# Shaping a minibinder against a bacterial DUF433 protein

A loop phenylalanine sits among the polar and acidic side chains of this site on a bacterial DUF433 domain-containing protein. A 71-residue minibinder meets it with two helices and the loop between them. All structures and binding effects here are computed, not measured, and may be mistaken.

Target: MDTPNPLVEIDPEKLGGTPVFFGTRVPIQNLFDCLEEGESLNQFLDQFPTVTRAQALAVLEESKQRLILSYARTA

Starting binder: MELKRRLKTLKDNYEAYRKGKKSHPRFKRWVEGYLASNEAQKGKWVNNPEDWELFQKAIKLAKEILKELEQ

Predicted structure:
């Protein structure tokens, strides 16, 4: 029905189906790895220049909303 | 300047891996992304021989590191 999410691409021919930023071969995990190691978003974008700031922020926003929504239920 | 920074970043990340500051799976993912992103931008460097030489040095090193990580 709807097209795949333009933020993430899963293609078995790209890194064995590892989720990557759409239109790139940069794993989504690279963003989180960099941040977990204490690097800034700007440092991530410099290391992986095919990823746009908008794409990185959109992935962060989706992750945040999923987490927050998971705690929106009440017992 | 940009290429020298990226080559230094590659060398620094490899050194961190060798010192045990980065796990094998994490560093391998980093190298894969680095190589993919930088090869996609090779056109920025093709018209300046010094830039092209430095770019090719960075790509060659990243590929050698990735091969090591896969063995």
């Amino acid at each position: 029905m709807d097209t795949p999410n333009p933020l993430v691409e899963i293609d078995p021919e790209k890194l064995g189906g590892t989720p990557v930023f759409f239109g790139t071969r940069v794993p989504i995990q690279n963003l989180f790895d960099c941040l977990e190691e204490g690097e800034s978003l700007n440092q991530f974008l410099d290391q992986f220049p095919t990823v746009t700031r908008a794409q990185a922020l959109a992935v962060l926003e989706e992750s945040k909303q999923r987490l927050i929504l998971s705690y929106a239920r009440t017992a | 300047m940009e290429l020298k920074r990226r080559l230094k970043t590659l060398k620094d990340n490899y050194e961190a891996y060798r010192k045990g500051k980065k796990s094998h799976p994490r560093f391998k993912r980093w190298v894969e992304g680095y190589l993919a992103s930088n090869e996609a931008q090779k056109g920025k460097w093709v018209n300046n021989p010094e830039d092209w030489e430095l770019f090719q040095k960075a790509i060659k090193l990243a590929k050698e590191i990735l091969k090591e990580l896969e063995q």

Each step makes replacements in the binder's parent sequence, the best design so far. They carry forward only if predicted binding improves.

## The T50 loop and the acidic patch

Problem: Binder N13, in helix 1, has no steady partner. S37, in helix 2, lies against target F48 and P49 and hydrogen-bonds to T50. What does N13K/S37D do?

Solution: Computed binding goes up, and both replacements are kept. K13 forms a salt bridge with target E39, while D37 reaches target V26 and adds a hydrogen bond to the T50 backbone. Either new polar link could explain the gain.

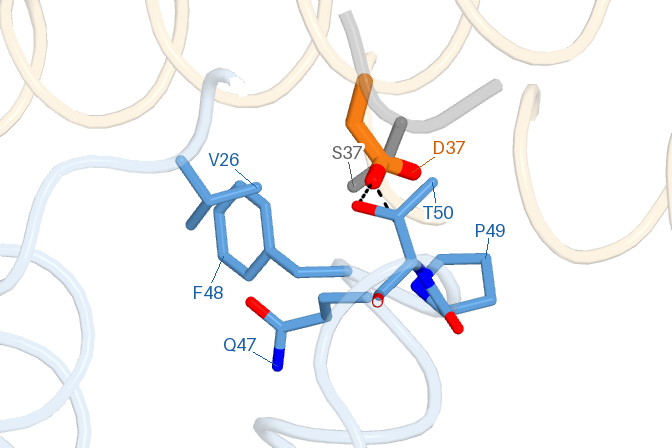
S37D near target V26, F48 and T50, with the old side chain gray, the new one orange and target residues blue. These views use one predicted model apiece and draw its polar contacts as dashes; the discussion ignores those that don't recur across predictions.

Problem: Binder K13 pairs with target E39, K22 with target E37, and R26 with target D33, E36 and E37. How does K13R/K22R/R26D fare?

Solution: The predicted loss is large, and no reliable bound arrangement emerges. The first two replacements preserve charge, so repulsion between D26 and the target's acids is the likeliest cause.

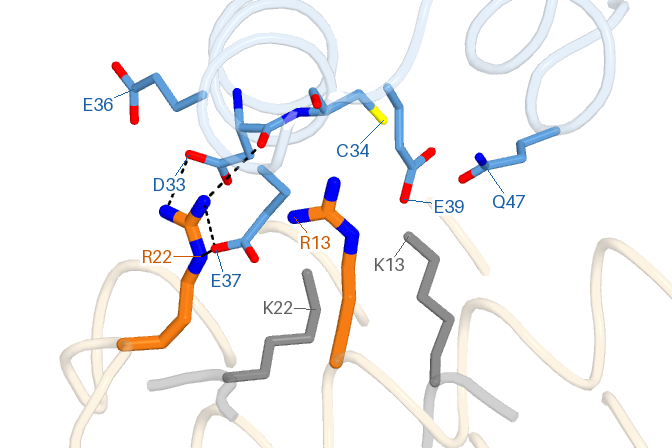
K13R and K22R near target E37, E39 and Q47.

Problem: Binder T9 touches target Q47, K22 pairs with target E37, and G33 grazes target P27, N30 and F48. What follows from T9Q/K22M/G33T?

Solution: Predicted binding is about unchanged, so the parent sequence stays. T33 fills space by target V26, P27 and F48 and hydrogen-bonds to N30, while Q9 bonds to target D46. Losing K22's salt bridge and D37's bond to the target backbone may offset these additions.

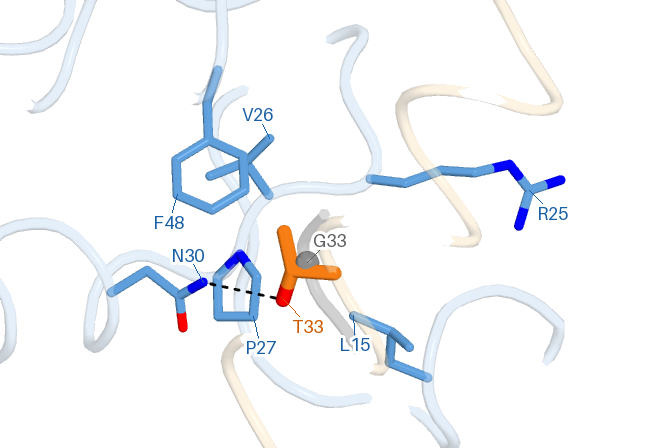
G33T beside target V26, P27, N30 and F48.

## The arginines facing the target's acids

Problem: Binder R5, K13 and R29 form salt bridges with target D46, E39 and D33, respectively. What is the effect of R5W/K13R/R29M?

Solution: The variant is predicted to bind more weakly. W5 rests on target Q43 and Q47, and R13 keeps its bridge. M29 touches target T18, P27 and Q29 but cannot pair with D33, suggesting that the new packing does not repay the lost charge pairs.

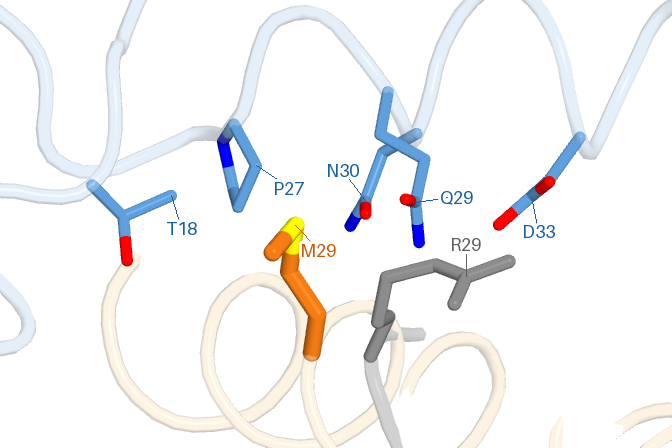
R29M near target T18, P27, Q29 and D33.

Problem: Binder R6 contacts target P49 and the D46 backbone, R29 pairs with target D33, and Y34 brushes target F48. What does R6F/R29N/Y34L do?

Solution: Computed binding drops steeply, and the binder cannot be placed with confidence. Removing both arginines may weaken attraction to the acidic surface, though there are no contacts to check.

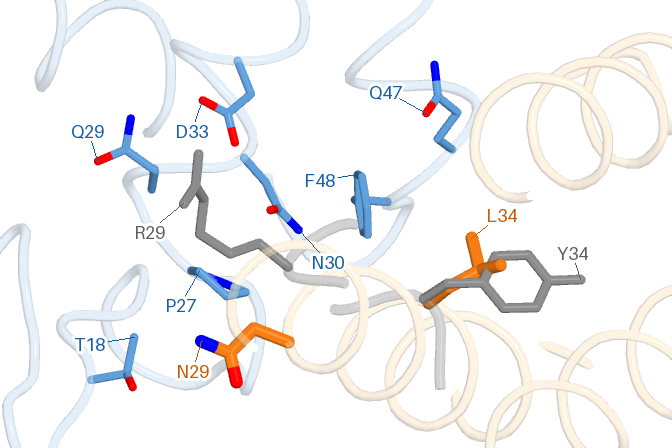
R29N and Y34L near target Q29, D33 and F48.

Problem: Binder R26 and R29 share target D33 as a partner. How does R26N/R29N compare with the parent sequence?

Solution: This step is computed to be unfavorable. Both asparagines hardly reach the target, and binder W30 loses its hold on target Q47. Short, neutral amides apparently lack the reach needed here.

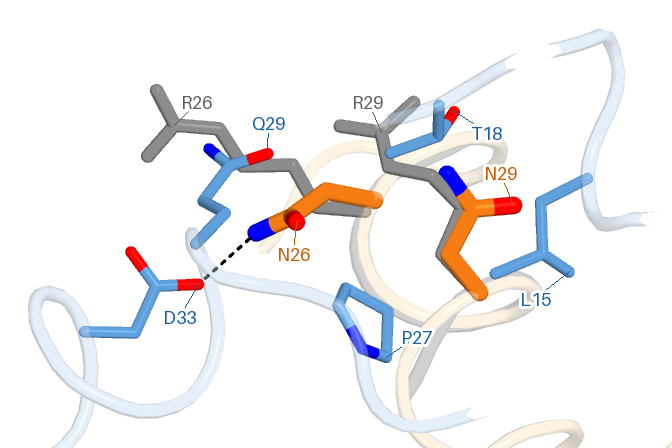
R26N/R29N near target P27, Q29 and D33, with the old binder laid onto the new pose.

Problem: Binder R6 touches target D46 and P49, R26 meets the acidic patch, and W30 hydrogen-bonds to target Q47 and touches F48. What about R6L/R26K/W30F?

Solution: The result is a predicted loss. L6 touches target Q47, and K26 retains a salt bridge only to target E36. F30 still packs but lacks the indole NH that bonded to target Q47. The thinner polar network is a plausible cause.

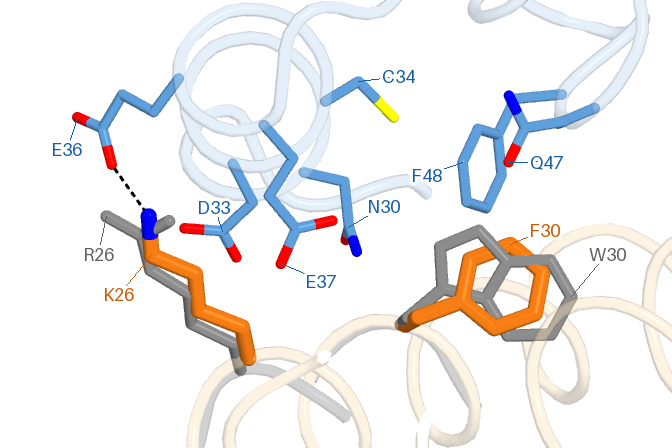
R26K and W30F near target D33, E36, Q47 and F48.

## Helix 2 over target F48 and T50

Problem: Binder E2 has no lasting contact, and G33 only skims target P27, N30 and F48. What does E2M/G33A do?

Solution: The design is predicted to bind more tightly and becomes the parent sequence. A33 settles against target F48, while M2 remains without a partner. Alanine probably fills a small gap and steadies the helix, although removing E2's negative charge could also help.

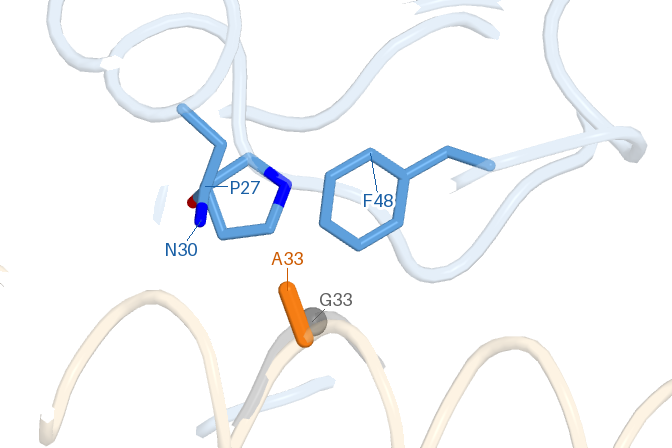
G33A beside target P27, N30 and F48.

Problem: Binder W30 hydrogen-bonds to target Q47, and D37 to target T50. How does W30F/D37A fare?

Solution: It is predicted to impair binding severely. Both new side chains touch target F48, but neither can make the old hydrogen bonds. Nonpolar contact alone seems a poor substitute.

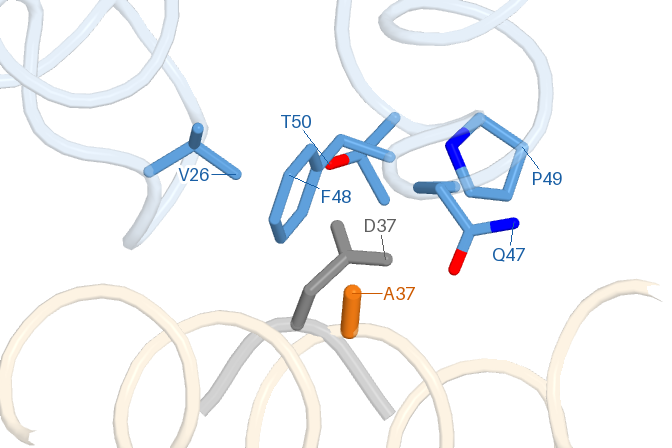
D37A near target V26, F48 and T50.

Problem: Binder R5 pairs with target D46, and D37 bonds to the side chain and backbone of target T50. What follows from R5Y/D37Y?

Solution: Computed binding goes down sharply. Y5 finds no steady partner, and Y37 lies on target P49 and T50 without hydrogen bonds. Binder Q41 also loses contact with T50, so the ring may be too bulky for this loop.

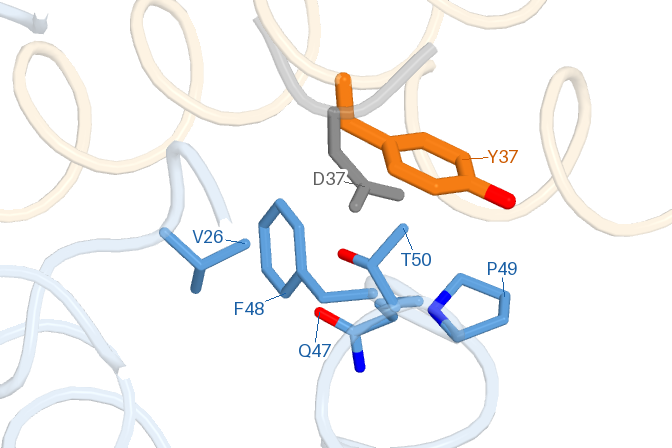
D37Y near target F48, P49 and T50.

Problem: Binder K22 pairs with target E37, Y34 grazes target F48, and A36 rests on target R25. What is the effect of K22N/Y34F/A36D?

Solution: Weaker binding is predicted. D36 gains a salt bridge to target R25, and F34 changes little, but binder positions 22 and 26 both lose their bridges to target E37. The new pair may be worth less than those it replaces.

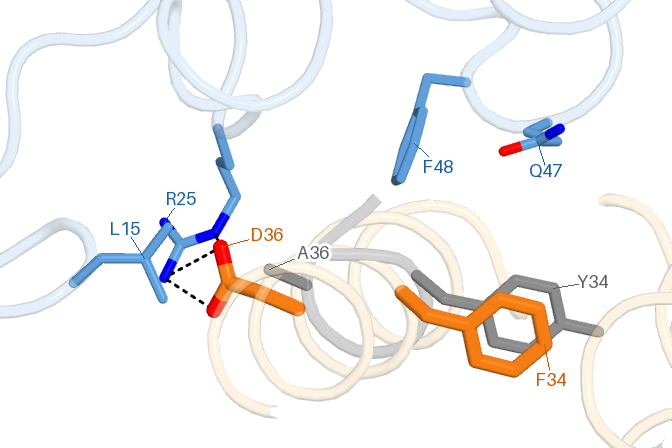
A36D and Y34F near target L15, R25 and F48.

## The target surface from Q29 to E39

Problem: Binder L3 has no steady contact, R6 touches target P49, and R26 bridges to target D33, E36 and E37. What does L3A/R6L/R26Y do?

Solution: The predicted gain is large, and all three replacements carry forward. Y26 lies across target D33 and E37 and hydrogen-bonds to E39. Binder K22 switches its bridge to target E39, and K13 adds a bond to target Q47. Neither A3 nor L6 holds a contact, so tyrosine is the likeliest contributor, though it is not tested alone. Acidic side chains offer carbon surface for a ring as well as acceptors for its hydroxyl.

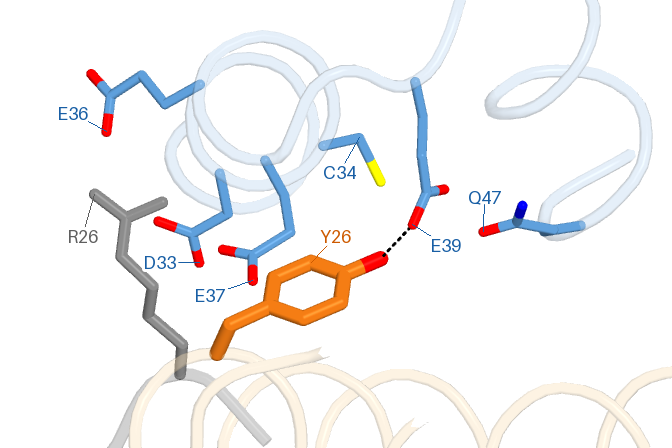
R26Y among target D33, E36, E37 and E39.

Problem: Binder R29 contacts target Q29, N30 and D33, and Q41 touches target T50. How does R29K/Q41N fare?

Solution: It is computed to be strongly unfavorable. K29 only brushes target Q29, and N41 scarcely reaches target T50. Both replacements keep the general chemistry but shorten the side chain, so reach probably matters.

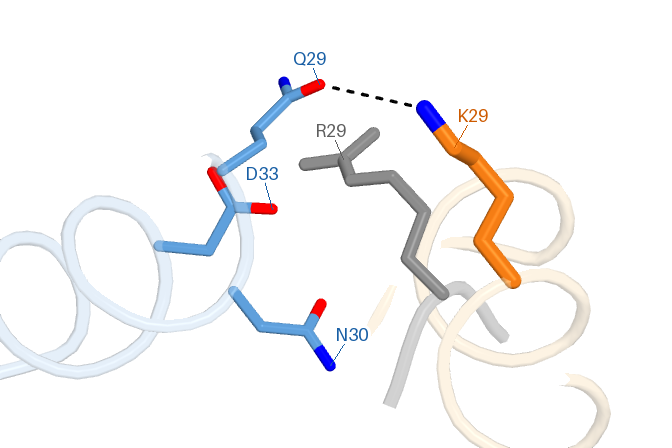
R29K near target Q29, N30 and D33.

Problem: Binder R29 pairs with target D33, W30 contacts target Q47 and F48, and D37 now bonds to target T50 and the R25 backbone. What about R29Y/W30V/D37L?

Solution: A heavy loss is predicted, with no dependable model of the complex. Stripping polar anchors along helix 2 is the probable reason, but their shares cannot be separated.

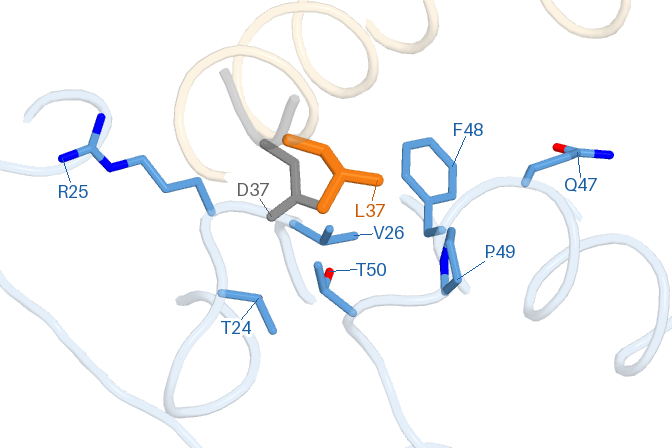
D37L near target R25, V26 and T50, with the variant laid onto the earlier design's pose.

Problem: Binder T9 skims target Q47, K13 bonds to it, and both K13 and K22 pair with target E39. What follows from T9I/K13N/K22I?

Solution: The variant is predicted to bind much more weakly. I9 touches target Q47 and I22 touches target E37, while N13 makes little contact. Target E39 loses both lysine partners, which likely outweighs the packing.

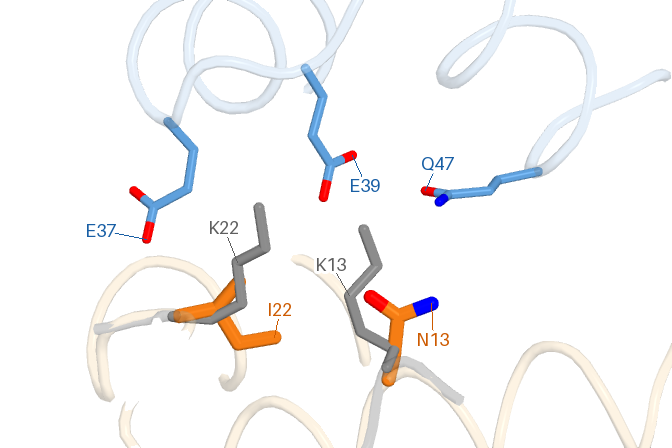
K22I and K13N near target E37, E39 and Q47.

## The target loop around R25

Problem: Binder T9 grazes target Q47, A33 sits on target F48, and A36 on target L15 and R25. What does T9G/A33L/A36L do?

Solution: Computed binding falls a long way, and the binder shifts position. L33 meets target L15 and P27 instead of F48, L36 keeps only target R25, and binder K13 loses its hydrogen bond. The leucines may wedge helix 2 out of place, and glycine may loosen helix 1.

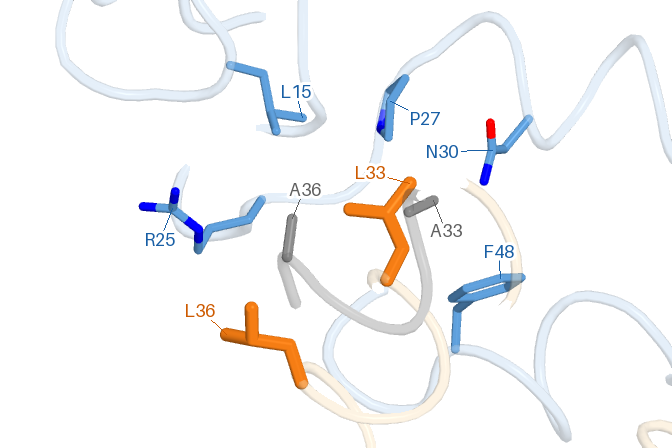
A33L and A36L near target L15, R25, P27 and F48.

Problem: Binder K21 lightly touches target E37, A36 rests on target L15 and R25, and D37 bonds to target R25 and T50. How does K21N/A36E/D37E fare?

Solution: This step brings a large predicted loss. N21 has no steady partner, and binder E36 pairs with target R25. Binder E37 still bonds to target T50 but leaves R25 and V26, and binder R29 loses its backbone bond to target N30. Glutamate may be too long here, though the contacts do not fully explain the size of the loss.

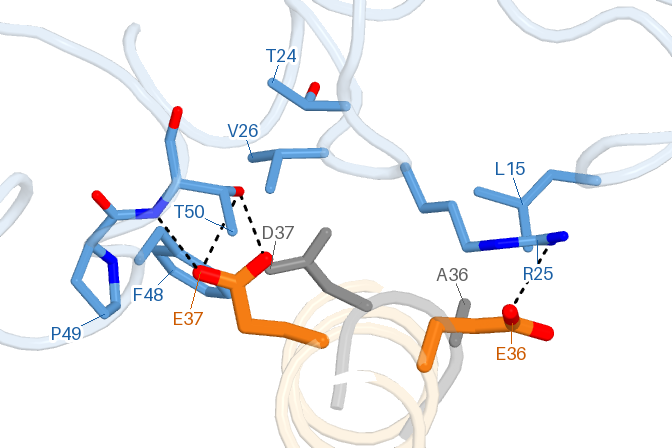
D37E and A36E near target L15, R25, F48 and T50.

## The whole interface

The best design carries E2M/L3A/R6L/N13K/R26Y/G33A/S37D. It is predicted to bind far more tightly than the start, with a confidently modelled interface.

Final binder: MMAKRLLKTLKDKYEAYRKGKKSHPYFKRWVEAYLADNEAQKGKWVNNPEDWELFQKAIKLAKEILKELEQ

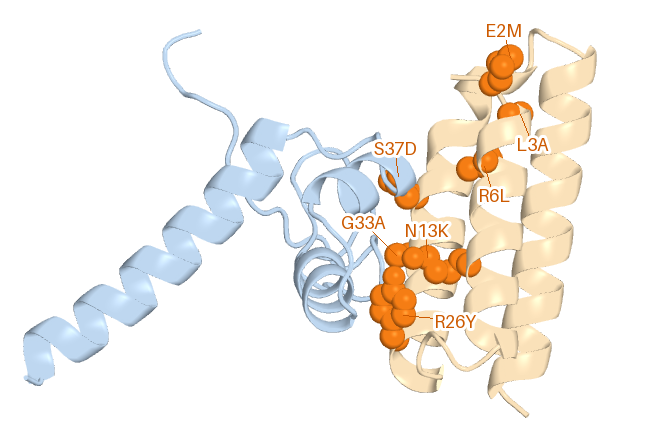
The final complex, with the target pale blue, the binder pale orange and side chains that differ from the start as orange spheres.

Because every step combines replacements, preferences at single positions are inferences. Along the acidic patch, the predictions favor binder lysines at 13 and 22 for target E39, tyrosine at 26 across target D33 and E37, and arginine at 29 to reach target D33. Over target F48, they favor tryptophan at 30, which also bonds to target Q47, and alanine at 33. Against the target's R25 and T50 loops, they favor alanine at 36, aspartate at 37 and glutamine at 41.

They disfavor acids at binder positions 26 and 36, leucines at 33 and 36, shorter side chains at 29 and 41, longer or nonpolar ones at 37, and trading the polar links at 13, 29, 30 and 37 for packing alone.